# Fitting a minibinder to a Pseudomonas response regulator receiver protein

The binder covers a largely helical patch on a Pseudomonas response regulator receiver protein, where leucines and methionines lie among polar and charged side chains. The binder has 75 residues and meets this surface with its first two helices.

Target sequence: MPIISVSSTEEPVSGSVVIVEDDPLMHRLIVEIFTDLGADSIGFFSADEALMHLLQSKIPCALLITDSTLPGQLYGKELAMMVHQRWPSTPIIVTTGYGTEVSRDLPAGVAFLQKPWSLDQLVQTARHMLKNGH

Starting binder: SEEDEEMEEIMEELLDLFAFLIRLRFANGEGSDEGIENLIDFFFELLDELGDIYNPEFEDELREEMGEIIEEYRQ

Predicted structure:
């Protein structure tokens, strides 16, 4: 059952979407939204667990969505930069809190969504990046 | 052997990631001794989970190489 009203008339999101979010409610909402859009969504509560999964998988994910600040040894921004270096074609969205600096030299394929952001904003950004990645 | 080649590939990947992360941490002023020791422990956890066999020679090599990377940035 969709929790957030998101238009279903747009193209489905296909492929593996890795979602890293430590807030349980937001984690569930993002995973469910992308699953409802057609993605094979996989959620983690820490960047450490997400990196382990990505290294064990032989196939890069189609999209990484990570919060910037997470429990564990890795920050979400660090995860994003490591994934970009290792898999440069994987689009990455970093959702971030207030006051996070965004570099002018941000590589193509990495986007930041600074608070306040909405789930509709997240979905639109994901669709845009998935179109341009192909 | 094929297992040794796979382990060497895993170690090369881990060392590339470690070097990148250490560089980022020092550039951000986040290269504390405690933080670096915790990262070392995390990377040994990655080796254990990605590798199928215990081999102390690979563990010794990984520790030595990570130590060299850390020393490069402490100067």
């Amino acid at each position: 059952m969709p929790i957030i009203s998101v238009s279903s008339t747009e193209e489905p999101v296909s492929g593996s979407v890795v979602i890293v979010e430590d807030d349980p409610l937001m984690h569930r909402l993002i995973v469910e939204i992308f699953t409802d859009l057609g993605a094979d969504s996989i959620g983690f509560f820490s960047a450490d667990e997400a990196l382990m999964h990505l290294l064990q998988s032989k196939i890069p994910c189609a999209l990484l969505i990570t919060d910037s600040t997470l429990p564990g040894q890795l920050y979400g921004k660090e995860l994003a930069m490591m994934v970009h270096q290792r898999w440069p074609s994987t689009p990455i969205i970093v959702t971030t809190g207030y006051g996070t600096e965004v570099s002018r030299d941000l590589p193509a394929g990495v986007a930041f969504l600074q608070k306040p952001w909405s789930l509709d904003q997240l979905v639109q950004t994901a669709r845009h990046m998935l179109k341009n990645g192909h | 052997s094929e297992e040794d080649e796979e382990m060497e590939e895993i170690m090369e990947e881990l060392l590339d990631l470690f070097a990148f992360l250490i560089r980022l941490r020092f550039a951000n002023g986040e290269g504390s001794d405690e933080g670096i020791e915790n990262l070392i422990d995390f990377f040994f956890e990655l080796l254990d989970e990605l590798g199928d066999i215990y081999n102390p020679e690979f563990e010794d090599e990984l520790r030595e190489e990570m130590g060299e990377i850390i020393e490069e940035y402490r100067q």

All structures here are models, and whether a mutation helps, harms or preserves binding is computed, not measured. Each design is built from the running best and compared with it. Mutations always refer to the binder.

## 1. L46F

Does L46F make this a weaker binder? Yes, it is predicted to be far weaker.

On helix 2, binder L46 rests against target M52 and L55. Phenylalanine also reaches target L51, but binder L50 loses touch with target L55. The larger ring may disturb the packing around it. Leucine stays.

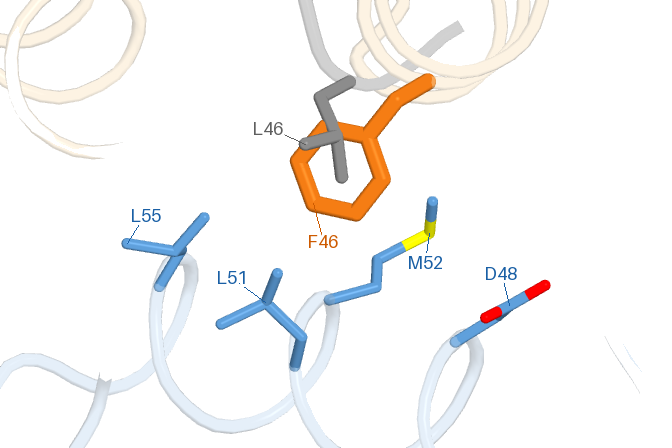
L46F beside target D48, L51, M52 and L55, with the old side chain gray, the new one orange and target residues blue. Here and below, any dashes link polar atoms that lie close in one sampled model; the text goes by what most predictions agree on, which may be fewer bonds.

## 2. E13T

Is E13T likely to make the binder stickier? Yes, the prediction improves.

On helix 1, binder E13 touches target L55 and forms a salt bridge with target R86. Threonine gives up both and simply leans on R86. These contacts do not explain the gain, though an exposed salt bridge can be worth little in water. This design becomes the running best.

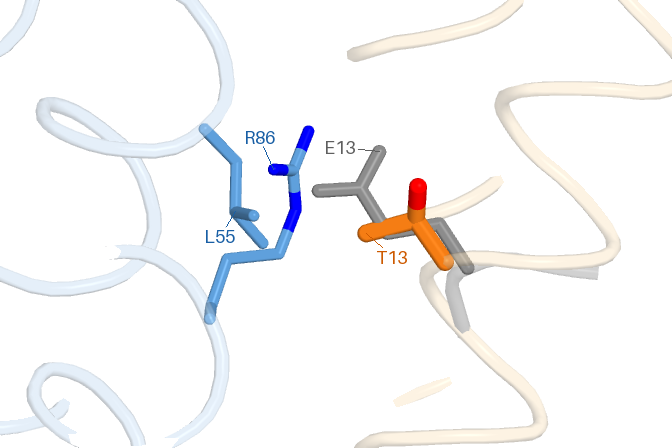
E13T with target L55 and R86.

## 3. R25L

True or false: R25L strengthens binding. False; predicted binding is far weaker.

Binder R25, on helix 1, hydrogen-bonds to the backbone of target Q73 and lies along target E78, forming a salt bridge with it. Leucine can make neither polar interaction, which may be why the model cannot place this design reliably. Arginine stays.

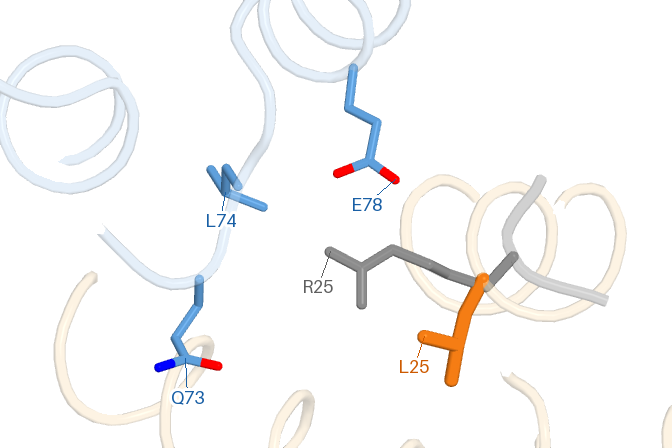
R25L laid onto the earlier design's pose, with target Q73, L74 and E78.

## 4. F20K

Would the binder bind better or worse after F20K? Much worse, the model suggests.

Binder F20, on helix 1, covers target M81, M82 and Q85. Lysine offers only a hydrogen bond to Q85. Its neighbors rearrange: binder L17 trades target L55 for Q85, binder F18 meets target M82, and binder L21 loses target L74 and M82. A charged side chain seems a poor cover for methionines. Phenylalanine stays.

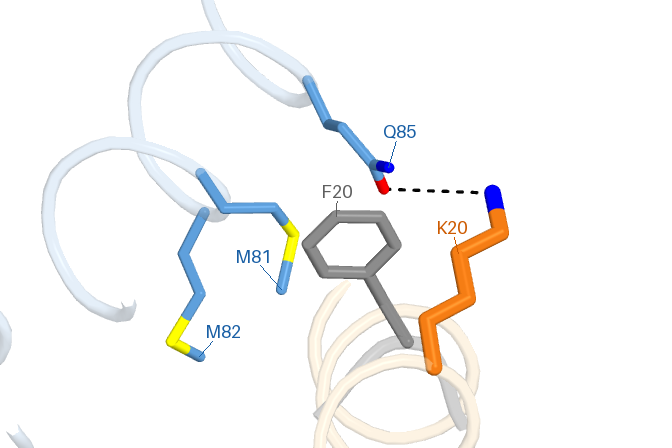
F20K with target M81, M82 and Q85.

## 5. E49G

Does E49G weaken the binder? No, it is predicted to strengthen it.

Binder E49, on helix 2, lies against target M52. Glycine loses that contact but makes a backbone hydrogen bond to target Q56, while binder F42 picks up contact with target Q73. Removing the side chain may let the backbone approach, and it takes a charge away from a nonpolar surface. The running best now carries E13T and E49G.

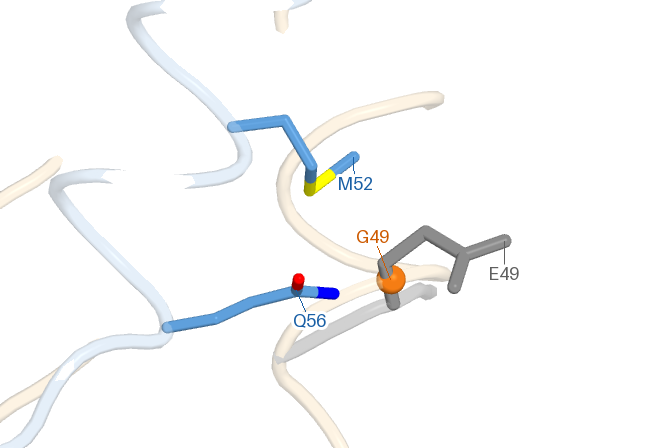
E49G with target M52 and Q56.

## 6. R25S

Is R25S likely to make the binder stickier? No, it is expected to be far less sticky.

Serine is polar, but short and uncharged, so it is unlikely to reproduce arginine's links to target Q73 and E78. No dependable placement emerges, and R25 is kept.

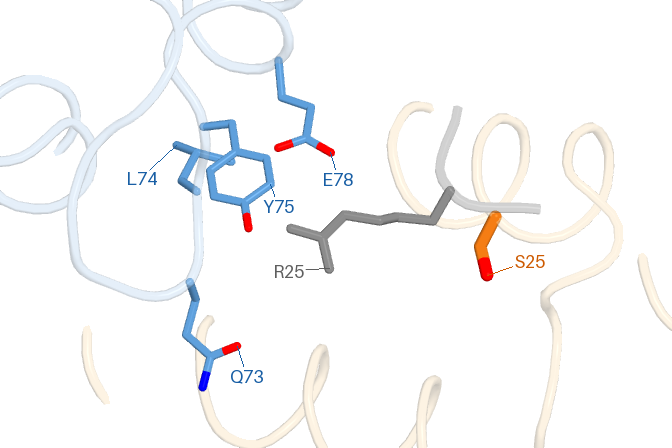
R25S with target Q73, L74, Y75 and E78.

## 7. F42L

True or false: F42L strengthens binding. False; predicted binding is essentially unchanged.

Binder F42, on helix 2, touches target D48, L51, Q73 and L74. Leucine keeps D48 and L74, and binder N38 gains a hydrogen bond to target Q73, perhaps offsetting the lost packing. The running best keeps F42.

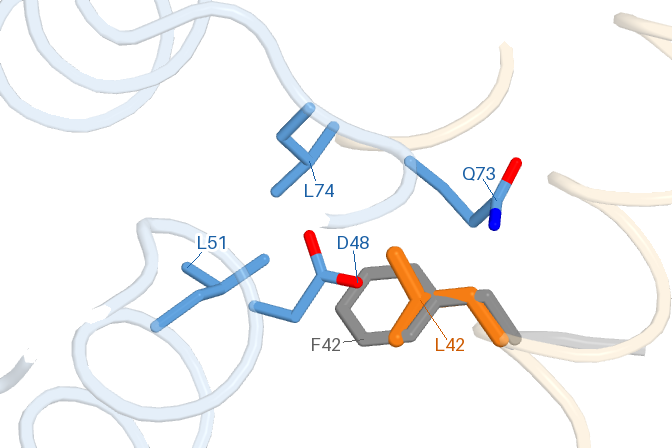
F42L with target D48, L51, Q73 and L74.

## 8. L21A and F42L

Would the binder do better or worse with L21A and F42L together? Far worse, by prediction.

Binder L21, on helix 1, nestles against target L74, E78 and M82, whereas alanine only grazes M82. Binder L42 touches target D48, Q73 and L74. Binder N38 again hydrogen-bonds to target Q73, and binder L46 gains target L51. Because F42L alone is neutral, the loss points to L21A, which probably leaves a hollow in the interface. Neither is kept.

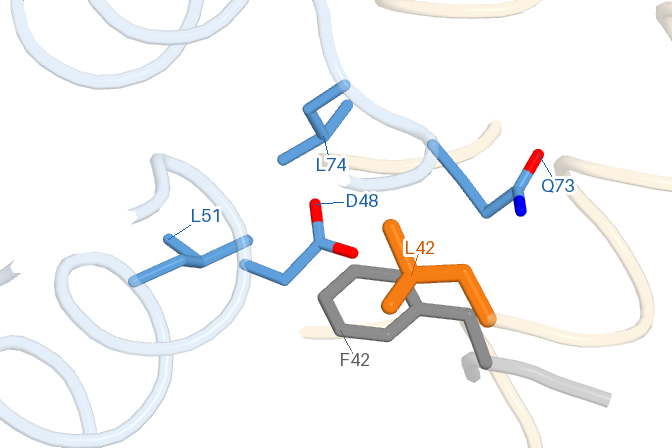
F42L with target D48, L51, Q73 and L74.

## 9. R25I and L46I

Do R25I and L46I together make a weaker binder? Yes, much weaker in the model.

The complex has no trustworthy arrangement. Isoleucine cannot supply R25's polar links to target Q73 and E78, which could be enough to explain this. How I46 suits target M52 and L55 remains unknown. Both mutations are dropped.

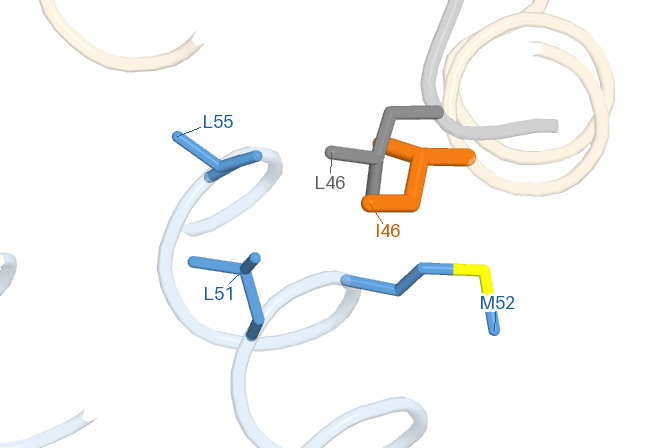
L46I with target L51, M52 and L55.

## 10. P56E

Is P56E likely to make the binder stickier? No, predicted binding stays about the same.

Binder position 56 lies on helix 3, where neither proline nor glutamate makes lasting contact with the target. The running best stands.

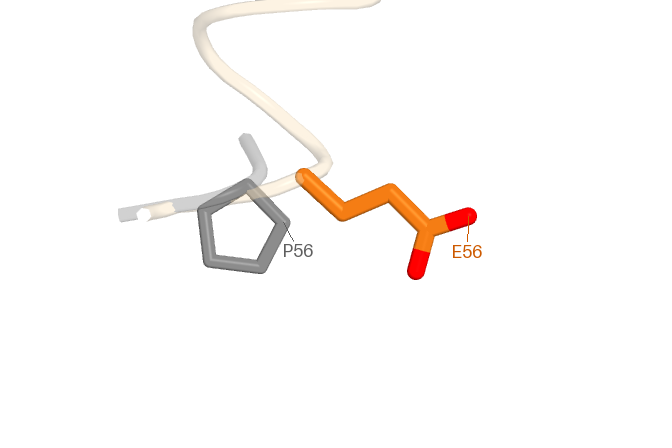
P56E, with no target residue close enough to draw.

## 11. L17V and E30D

True or false: L17V with E30D strengthens binding. False; predicted binding gets weaker.

On helix 1, binder L17 spans target L55 and M82, but the shorter valine reaches only M82. In the loop, binder E30 sits near the like charge of target E78, while aspartate just brushes target Y75. Binder L24 gains target E78, but binder L21 loses target M82 and binder L46 loses target L55. Thinner nonpolar packing is a plausible cause, although the mutations cannot be judged separately. Neither is kept.

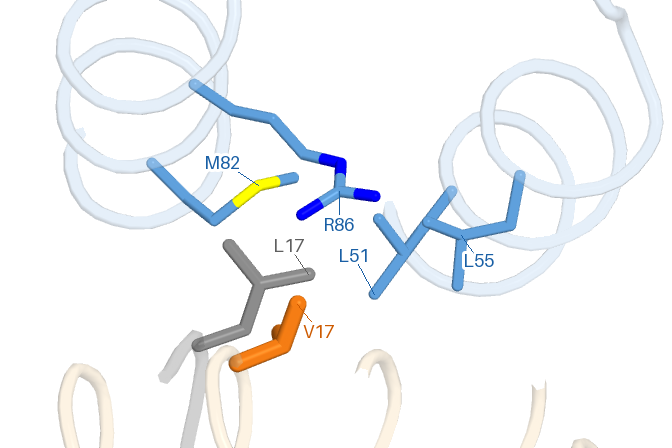
L17V with target L51, L55, M82 and R86.

## 12. R25I and F42M

Would binding be better or worse after R25I and F42M? It is predicted to be far worse.

The model finds no convincing fit. Losing R25's bonds to target Q73 and E78 is the likely cause, given the other replacements there, so this says little about methionine at binder position 42. Both are dropped.

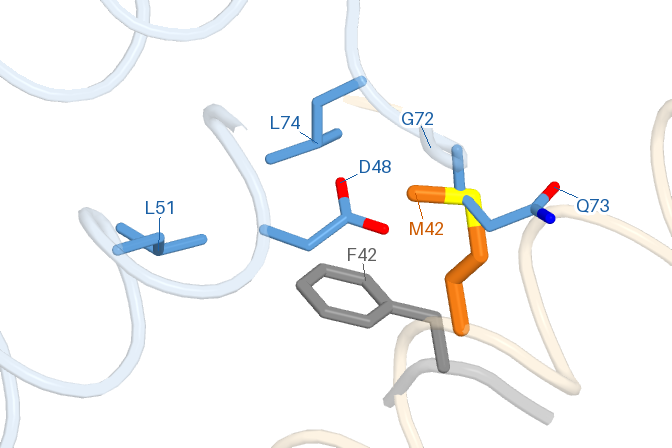
F42M laid onto the earlier design's pose, with target D48, L51, G72, Q73 and L74.

## 13. L24M and D48V

Do L24M and D48V weaken the binder? No, the pair is predicted to bind more strongly.

In the running best, binder L24 on helix 1 only skims target M81. The longer, flexible methionine settles against target E78 and M81. Binder position 48, on helix 2, has no persistent target contact as aspartate or valine, and binder F42 loses target Q73. Methionine's reach may help, but neither mutation is tested alone. Both join E13T and E49G in the running best.

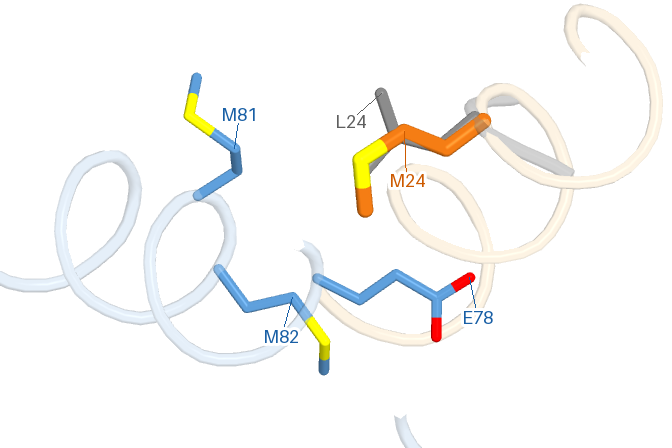
L24M with target E78, M81 and M82.

## 14. F42L

Is F42L likely to make this updated binder stickier? No, the prediction is about level.

Leucine keeps target D48 and L74 and gives up target L51, while binder N38 gains its hydrogen bond to target Q73. An aromatic ring seems optional here. F42 remains.

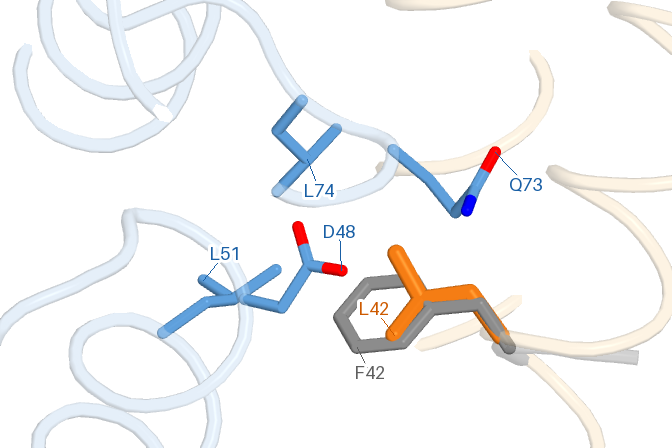
F42L with target D48, L51, Q73 and L74.

## 15. G67A

True or false: G67A strengthens binding. False; computed binding hardly changes.

Alanine generally suits a helix better than glycine, but neither holds a contact with the target from this spot on helix 3. The mutation is not carried forward.

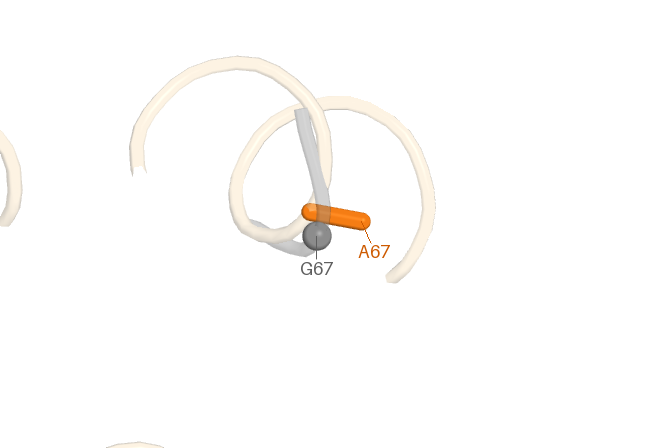
G67A, with no target residue close enough to draw.

## 16. P56E

Would the current running best bind better or worse after P56E? Neither; it is expected to be similar.

As before, this helix 3 position stays clear of the target with either side chain. Proline remains.

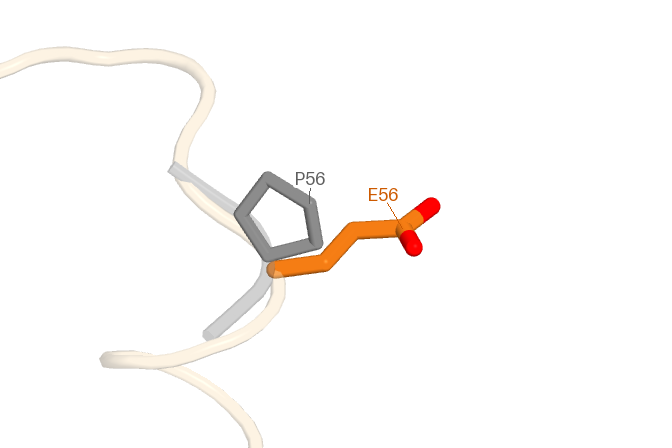
P56E, with no target residue close enough to draw.

## 17. R25W

Does R25W make a weaker binder? Yes, a far weaker one by prediction.

Tryptophan is large and can donate a hydrogen bond, but it has no positive charge for target E78. The binder's placement becomes uncertain, suggesting that bulk cannot replace arginine's charge and reach. R25 stays.

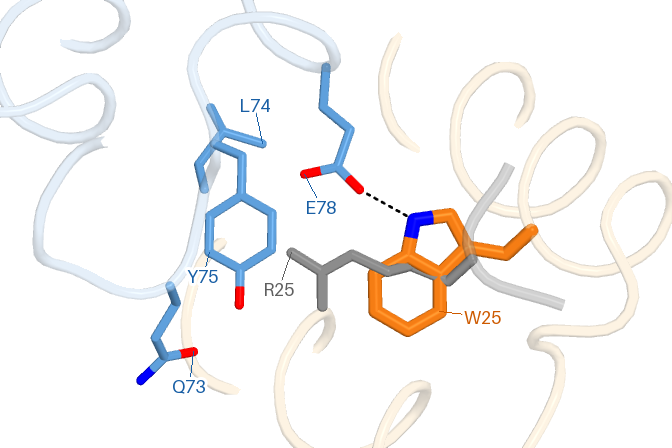
R25W with target Q73, L74, Y75 and E78.

## 18. L46F

Is L46F likely to make the current running best stickier? No, it is modelled as far less sticky.

The ring adds target D48 and L51 to leucine's M52 and L55. Binder T13 gains target L55 and R86, and binder F42 gains target Q73. However, binder L17, N38 and F42 lose target L55, Q73 and L51, respectively. Again the ring appears to unsettle its neighbors, and leucine is retained.

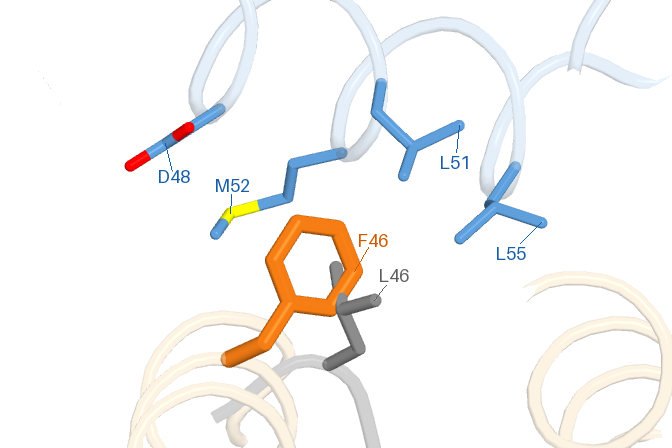
L46F with target D48, L51, M52 and L55.

## What this target wants from a binder

Design 13 is the best overall. It carries E13T, L24M, D48V and E49G, and is predicted to bind far better than the starting binder, with a confidently modelled interface.

Final binder: SEEDEEMEEIMETLLDLFAFLIRMRFANGEGSDEGIENLIDFFFELLVGLGDIYNPEFEDELREEMGEIIEEYRQ

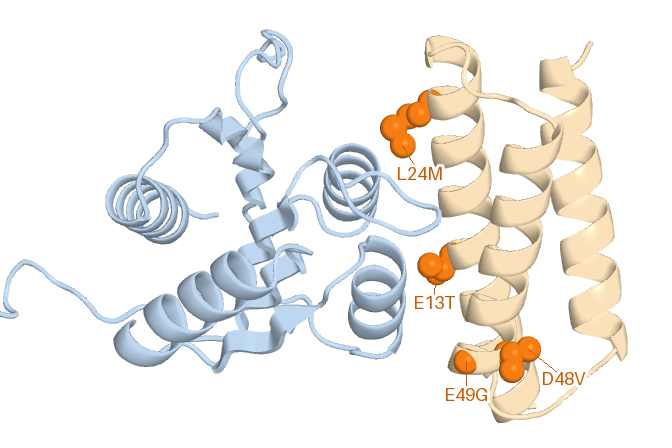
The whole final complex, with the target pale blue, the binder pale orange and side chains that differ from the start as orange spheres.

The predictions favor arginine at binder position 25, linking target E78 and the backbone of target Q73. Every design that replaces it fares far worse.

They also favor a close-fitting nonpolar surface. On helix 1, binder F20 covers target M81 and M82, and binder L21 fills the space by target L74 and M82. Binder L17 spans target L55 and M82, though its only replacement comes paired with another mutation. On helix 2, binder L46 and L50 meet target M52 and L55, and position 42 accepts phenylalanine or leucine against target D48 and L74.

Nearby, the models prefer threonine at binder position 13 and glycine at 49 over glutamate, and they favor M24 and V48 as a pair. The final model also has an untested salt bridge between binder E6 and target K58. The helix 3 mutations make little predicted difference.

The predictions argue against giving up R25, putting lysine at binder position 20, shrinking L21 to alanine, or enlarging L46 to phenylalanine, even though that ring touches more of the target.